Interviewer: The target is a thioredoxin family protein from Neptunomonas japonica: MKSYKALFELGDNFHTYVGRGTPQERQAVAKISALLEVPQTLPQATLDALSEVTERYYLLVAGEMWCPDCQINITALNKMCELQPKIQMAVISKGRAEDEIMESLGLDKILIPVVAILDRSFQVVGRFVEKPVSVSNPEERIQQAYSEGEYLSETLCEVLEQIK

The starting nanobody is: QVQLQESGGGLVQAGGSLRLSCAASGSIANAQRLTWYRQAPGKQREWVATMYRSGSTLYASSVEGRFTLSRDNAKNTVYLQMNSLKPEDTAVYYCNLQYGIREYWGQGTQVTVSS

Designer: All structures and binding outcomes here are computed, not measured.

Interviewer: Numbering sequentially along each chain, binder Tyr52 in CDR2 rests against target Glu161. What does Tyr52Ile do?

Designer: The mutant underperforms the starting design by a wide margin in silico, with no reliable binding pose. A shorter, branched side chain probably cannot replace the ring's broad surface. The start remains our template, the best design so far.

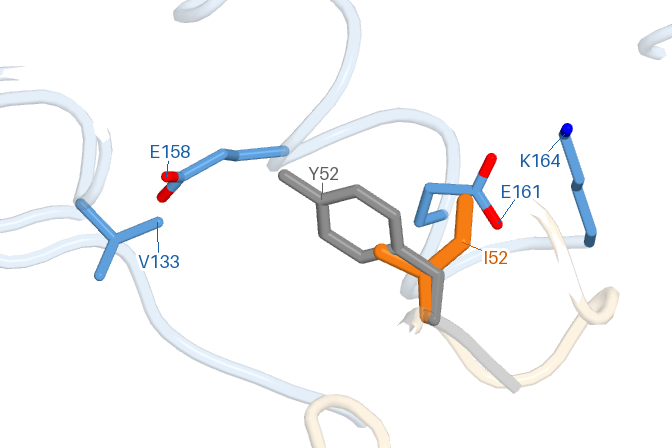
Tyr52Ile overlaid on the template's pose, with the old side chain gray, the new one orange, and target residues including Glu158 and Glu161 blue. The close-ups each come from a single predicted structure, whose polar contacts are dashed; only those that persist from model to model count as bonds in the text.

Interviewer: What about Tyr52Ser, Ser54Val and Gly100Lys together? Tyr52 contacts target Glu161, Ser54 hydrogen-bonds to it, and CDR3's Gly100 grazes target Val125, Gly126 and Arg127.

Designer: That combination is inferior by the score and is dropped. It cannot be placed with confidence. Removing two partners of Glu161 may be responsible, but no substitution is isolated.

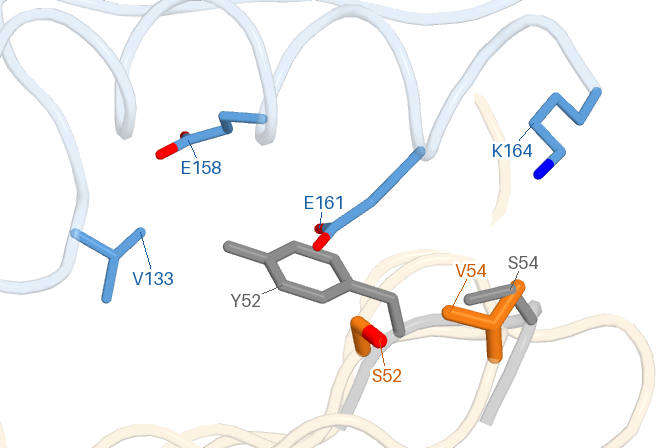
Tyr52Ser and Ser54Val near target Glu158 and Glu161.

Interviewer: In CDR3, Ile101 lies against target Leu105 and Val124, with a backbone hydrogen bond to Arg127. How does Ile101Val fare?

Designer: It outperforms the template in silico and replaces it. Valine keeps those contacts and also nestles against Arg127, so a little less hydrophobic bulk may fit more comfortably.

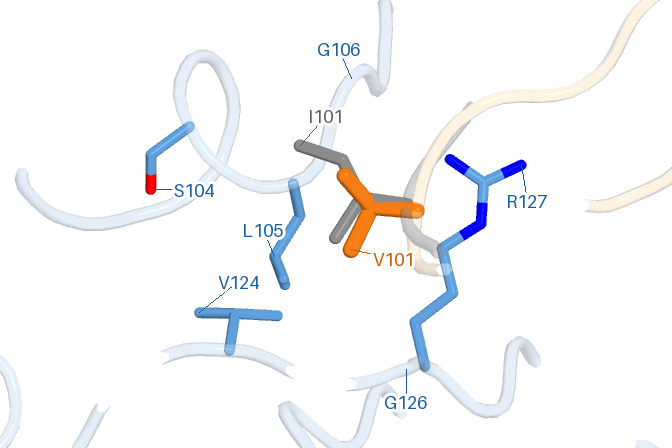
Ile101Val among target Leu105, Val124 and Arg127.

Interviewer: Gln98, also in CDR3, hydrogen-bonds to target Gln162. And Gln98Asn?

Designer: It is far inferior by the score, and its pose is uncertain. Asparagine offers the same amide on a chain one carbon shorter, which suggests that reach matters. Gln98 stays.

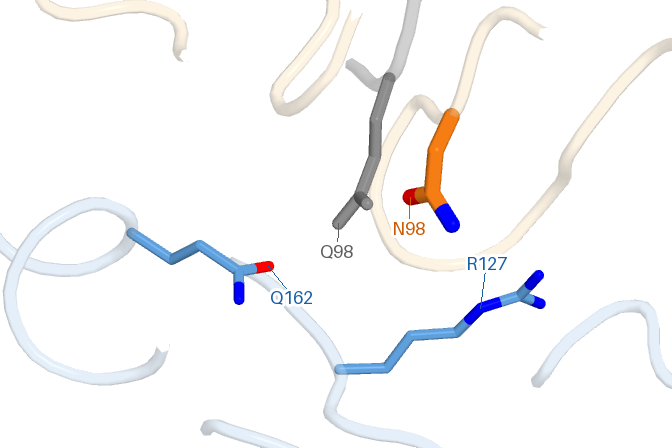
Gln98Asn with target Arg127 and Gln162.

Interviewer: Suppose Leu58Ile is paired with Gly100Arg. CDR2's Leu58 only brushes target Ser134 and Glu154, while Gly100 skims the target's Val125 to Arg127 strand.

Designer: The pair is superior by the score, and both carry forward. Contacts remain faint: Ile58 with target Val133, and Arg100 with target Val124 through Arg127. They do not explain the gain or show which substitution supplies it.

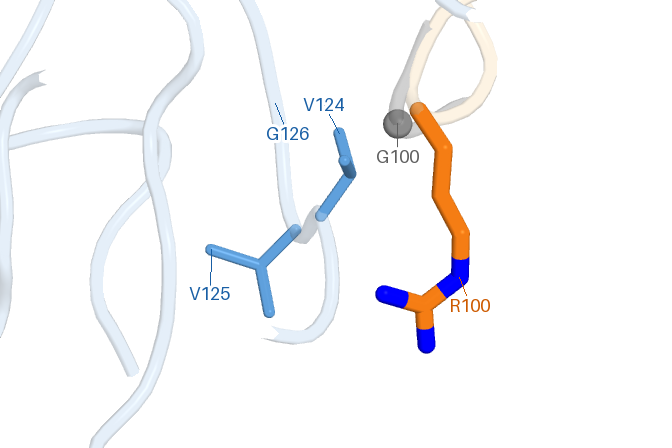
Gly100Arg beside target Val124, Val125 and Gly126.

Interviewer: What happens when Tyr52Asn puts an amide in place of the ring that meets target Glu161?

Designer: In silico, it underperforms badly, and no dependable pose emerges. Polarity alone apparently cannot stand in for the ring, so the template keeps tyrosine.

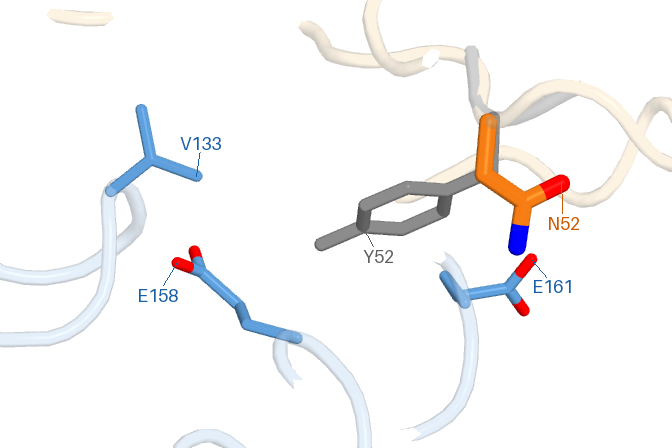
Tyr52Asn overlaid on the template's pose, near target Val133, Glu158 and Glu161.

Interviewer: Binder Arg100 lightly touches target Val124 through Arg127. Does Arg100Leu matter?

Designer: The mutant is about level by the score, so arginine stays. Leucine just grazes Val125, and the positive charge seems to contribute little here.

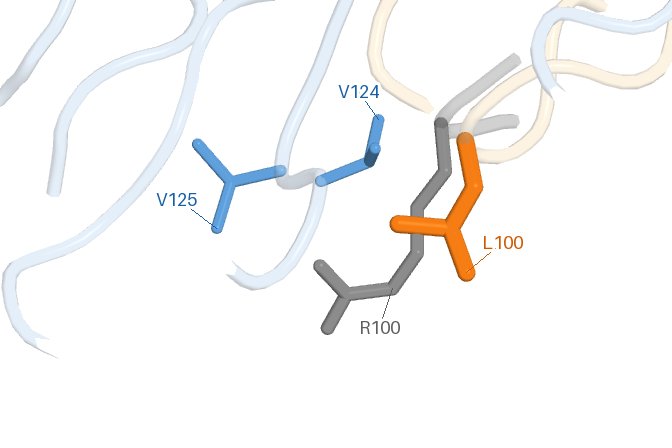
Arg100Leu beside target Val124 and Val125.

Interviewer: In this template, Val101 contacts target Leu105 and makes the backbone bond to Arg127. What about Val101Leu?

Designer: It underperforms in silico, and valine remains. Leucine preserves both interactions and adds contact with target Val124, so the contacts don't account for the loss. As with isoleucine, a larger hydrophobic group may fit less well.

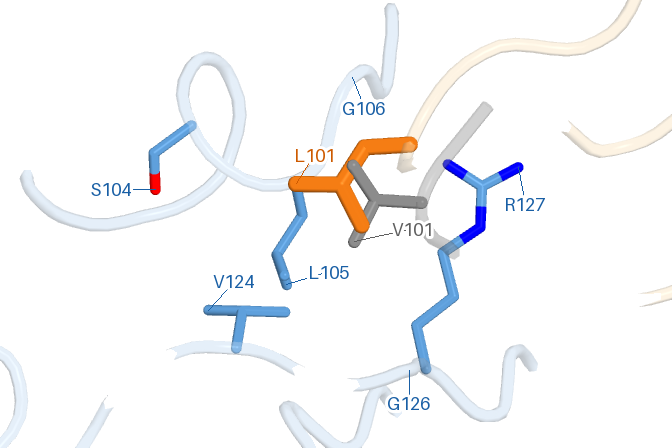
Val101Leu among target Leu105, Val124 and Arg127.

Interviewer: Thr35 in CDR1 scarcely reaches target Val133. How does Thr35Tyr compare?

Designer: By the score it is far inferior, and it is set aside. Tyrosine does settle against Val133, but binder Gln32 and Gln98 both lose their contacts with target Gln162. The bulky ring may push the binder out of position.

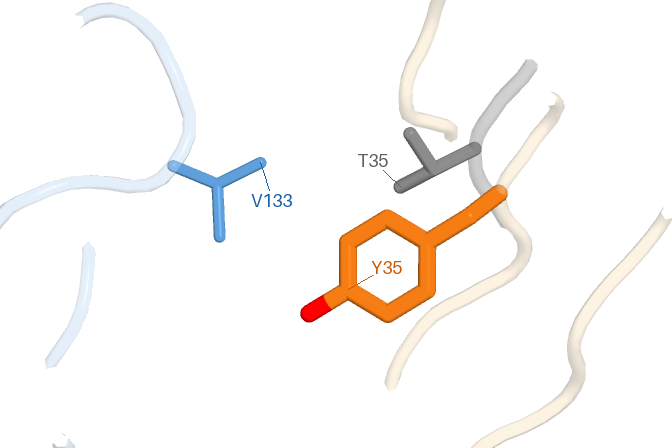
Thr35Tyr next to target Val133.

Interviewer: Gln32 in CDR1 leans on target Gln162. What comes of Gln32Asn?

Designer: This mutant greatly outperforms the template in silico and takes its place. Asn32 still lies against Gln162, and now hydrogen-bonds to it and to the backbone of target Val125. Binder Arg100 also closes onto Val125. The shorter amide seems well placed to bridge the target's strand and helix.

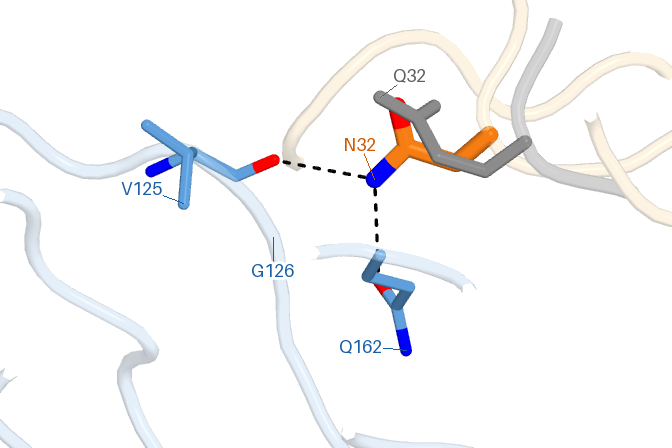
Gln32Asn with target Val125, Gly126 and Gln162.

Interviewer: Consider Arg33Met, Val101Gln and Glu103Asp together. CDR1's Arg33 forms a salt bridge with target Glu158, and CDR3's Glu103 forms one with target Arg127. Val101 now touches Leu105, Val124 and Arg127.

Designer: The mutant is superior by the score, so all three enter the template. Met33 lies against Glu158, Asp103 keeps the Arg127 salt bridge, and Gln101 retains Leu105, Val124 and the backbone bond to Arg127. Binder Tyr52 trades a hydrogen bond to Glu158 for packing. A salt bridge to Glu158 thus looks dispensable, though no single substitution can take the credit.

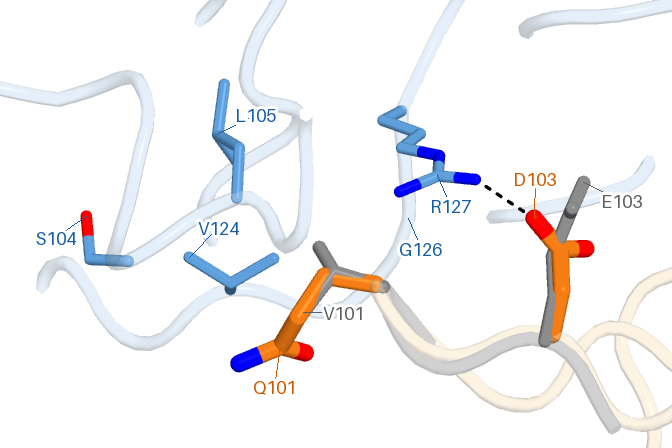
Val101Gln and Glu103Asp near target Leu105, Val124 and Arg127.

Interviewer: And Met33Ile, Ile58Val and Asp103Glu? On the target, Met33 contacts Glu158, Ile58 brushes Val133 and Ser134, and Asp103 pairs with Arg127.

Designer: Together they underperform in silico, and none is kept. Ile33 meets target Gln162 instead, Val58 has no consistent contact, and Glu103 holds the salt bridge. Binder Thr50 gains contact with Val133, and Tyr52 regains its hydrogen bond to Glu158. Losing methionine's packing might contribute, but the effects cannot be separated.

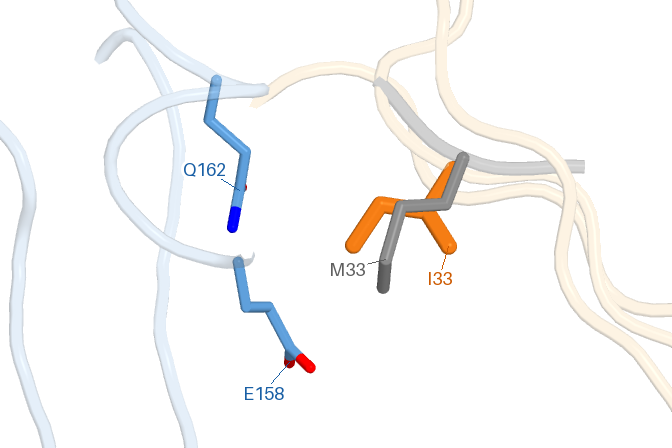
Met33Ile with target Glu158 and Gln162.

Interviewer: Binder Tyr52 now spans target Glu158 and Glu161. What if Tyr52Phe removes its hydroxyl?

Designer: The result is inferior by the score, so tyrosine stays. Phenylalanine covers the same glutamates, and its penalty is milder than those of isoleucine or asparagine. I infer that the ring does much of the work, while the hydroxyl suits the acidic surroundings.

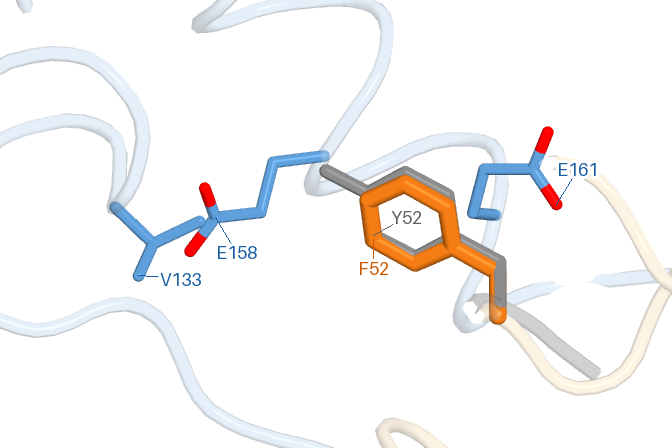
Tyr52Phe near target Val133, Glu158 and Glu161.

Interviewer: Gln101 sits against target Leu105 and Val124, with its backbone bond to Arg127. How does Gln101Ile do?

Designer: It underperforms in silico, leaving glutamine in place. Those contacts all persist, while binder Met33 gains target Val133 and binder Gln44 gains target Pro138. That offers no explanation, although a polar tip may suit this spot better than a large, wholly hydrophobic side chain.

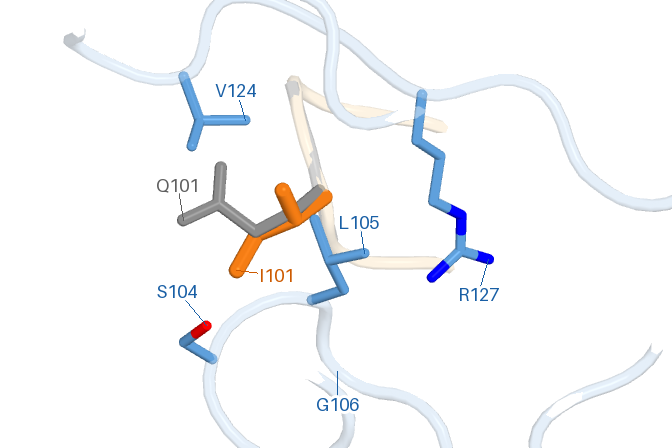
Gln101Ile among target Leu105, Val124 and Arg127.

Interviewer: Binder Arg100 rests on target Val125. What does Arg100Ser change?

Designer: In silico it roughly matches the template, which stays unchanged. Serine contacts Val124 and Val125, and the same Met33 and Gln44 contacts appear. Binder Gln98 moves its hydrogen bond from target Gln162 to the Arg127 backbone, while Gln101 loses Leu105 and its backbone bond. Gains and losses may cancel.

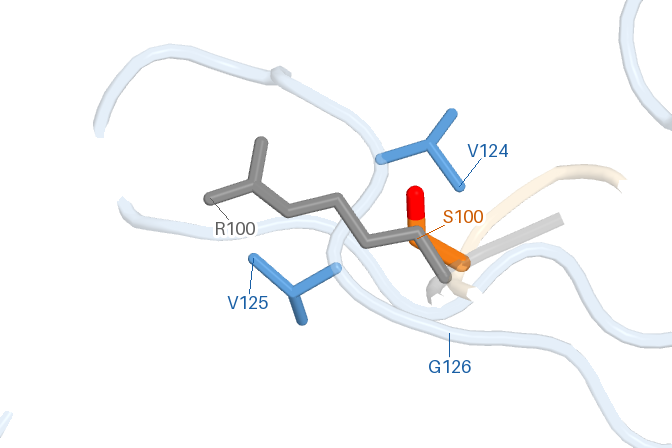
Arg100Ser beside target Val124, Val125 and Gly126.

Interviewer: Take Asn32Phe, Met33Lys and Gln101Leu. On the target, Asn32 bridges Val125 and Gln162, Met33 touches Glu158, and Gln101 meets Leu105, Val124 and Arg127.

Designer: This mutant is far inferior by the score and is discarded. Phe32 lies against target Glu161 and Gln162 without asparagine's hydrogen bonds, and binder Gln98 loses its bond to Gln162. Lys33 forms a salt bridge with Glu158, Tyr52 hydrogen-bonds to that glutamate, and Leu101 keeps Leu105 and Arg127 but loses Val124. The disrupted bonding around Gln162 is a plausible cause, though any of the three could contribute.

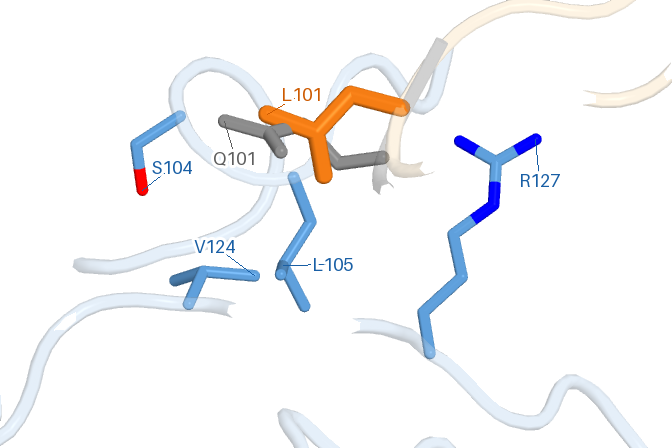
Gln101Leu near target Leu105, Val124 and Arg127.

Interviewer: And Arg100Gly, which removes the side chain resting on target Val125?

Designer: It underperforms in silico, so arginine is retained. Glycine only skims Val124 through Arg127, although binder Met33 picks up target Val133. Since leucine and serine each roughly match arginine, having a side chain may matter more than its identity, perhaps by making the loop less flexible.

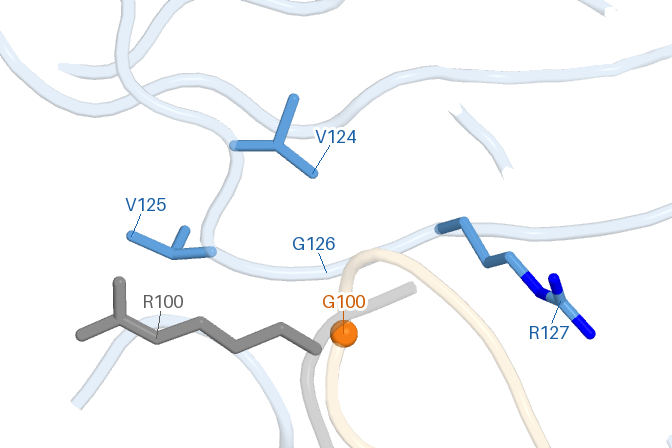
Arg100Gly along target Val124, Val125, Gly126 and Arg127.

Interviewer: Which design ranks highest overall?

Designer: The template carrying Gln32Asn, Arg33Met, Leu58Ile, Gly100Arg, Ile101Gln and Glu103Asp. It far outperforms the start in silico, and its interface is predicted with confidence. Its sequence is: QVQLQESGGGLVQAGGSLRLSCAASGSIANANMLTWYRQAPGKQREWVATMYRSGSTIYASSVEGRFTLSRDNAKNTVYLQMNSLKPEDTAVYYCNLQYRQRDYWGQGTQVTVSS

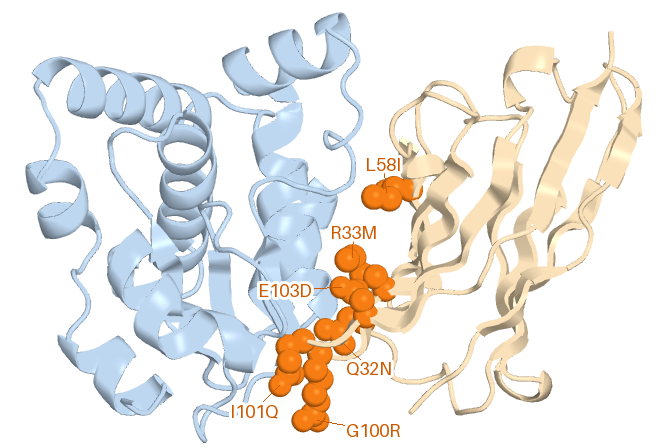
The whole final complex, with the target pale blue, the binder pale orange, and side chains that differ from the start as orange spheres.

Interviewer: What does this target want from a binder?

Designer: The predictions favor amides of particular lengths around target Gln162: asparagine at binder position 32, which also bonds to the target's Val125 backbone, and glutamine at 98. On the target's acidic helix, they favor binder Tyr52 across Glu158 and Glu161. Ser54 bonds to Glu161 and Met33 lies on Glu158, though neither is varied alone.

At target Leu105, Val124 and Arg127, they prefer glutamine or valine at binder position 101, with an acidic residue at 103 pairing with Arg127. Position 100 accepts arginine, leucine or serine. In the modelled complex, framework Glu46 and Trp47 add contacts along the target's Val133 to Asn137 loop.

The predictions argue against replacing Tyr52, especially with a nonaromatic residue, shortening Gln98, or placing tyrosine at 35, glycine at 100, or isoleucine or leucine at 101. An extra contact alone is no assurance of better predicted binding.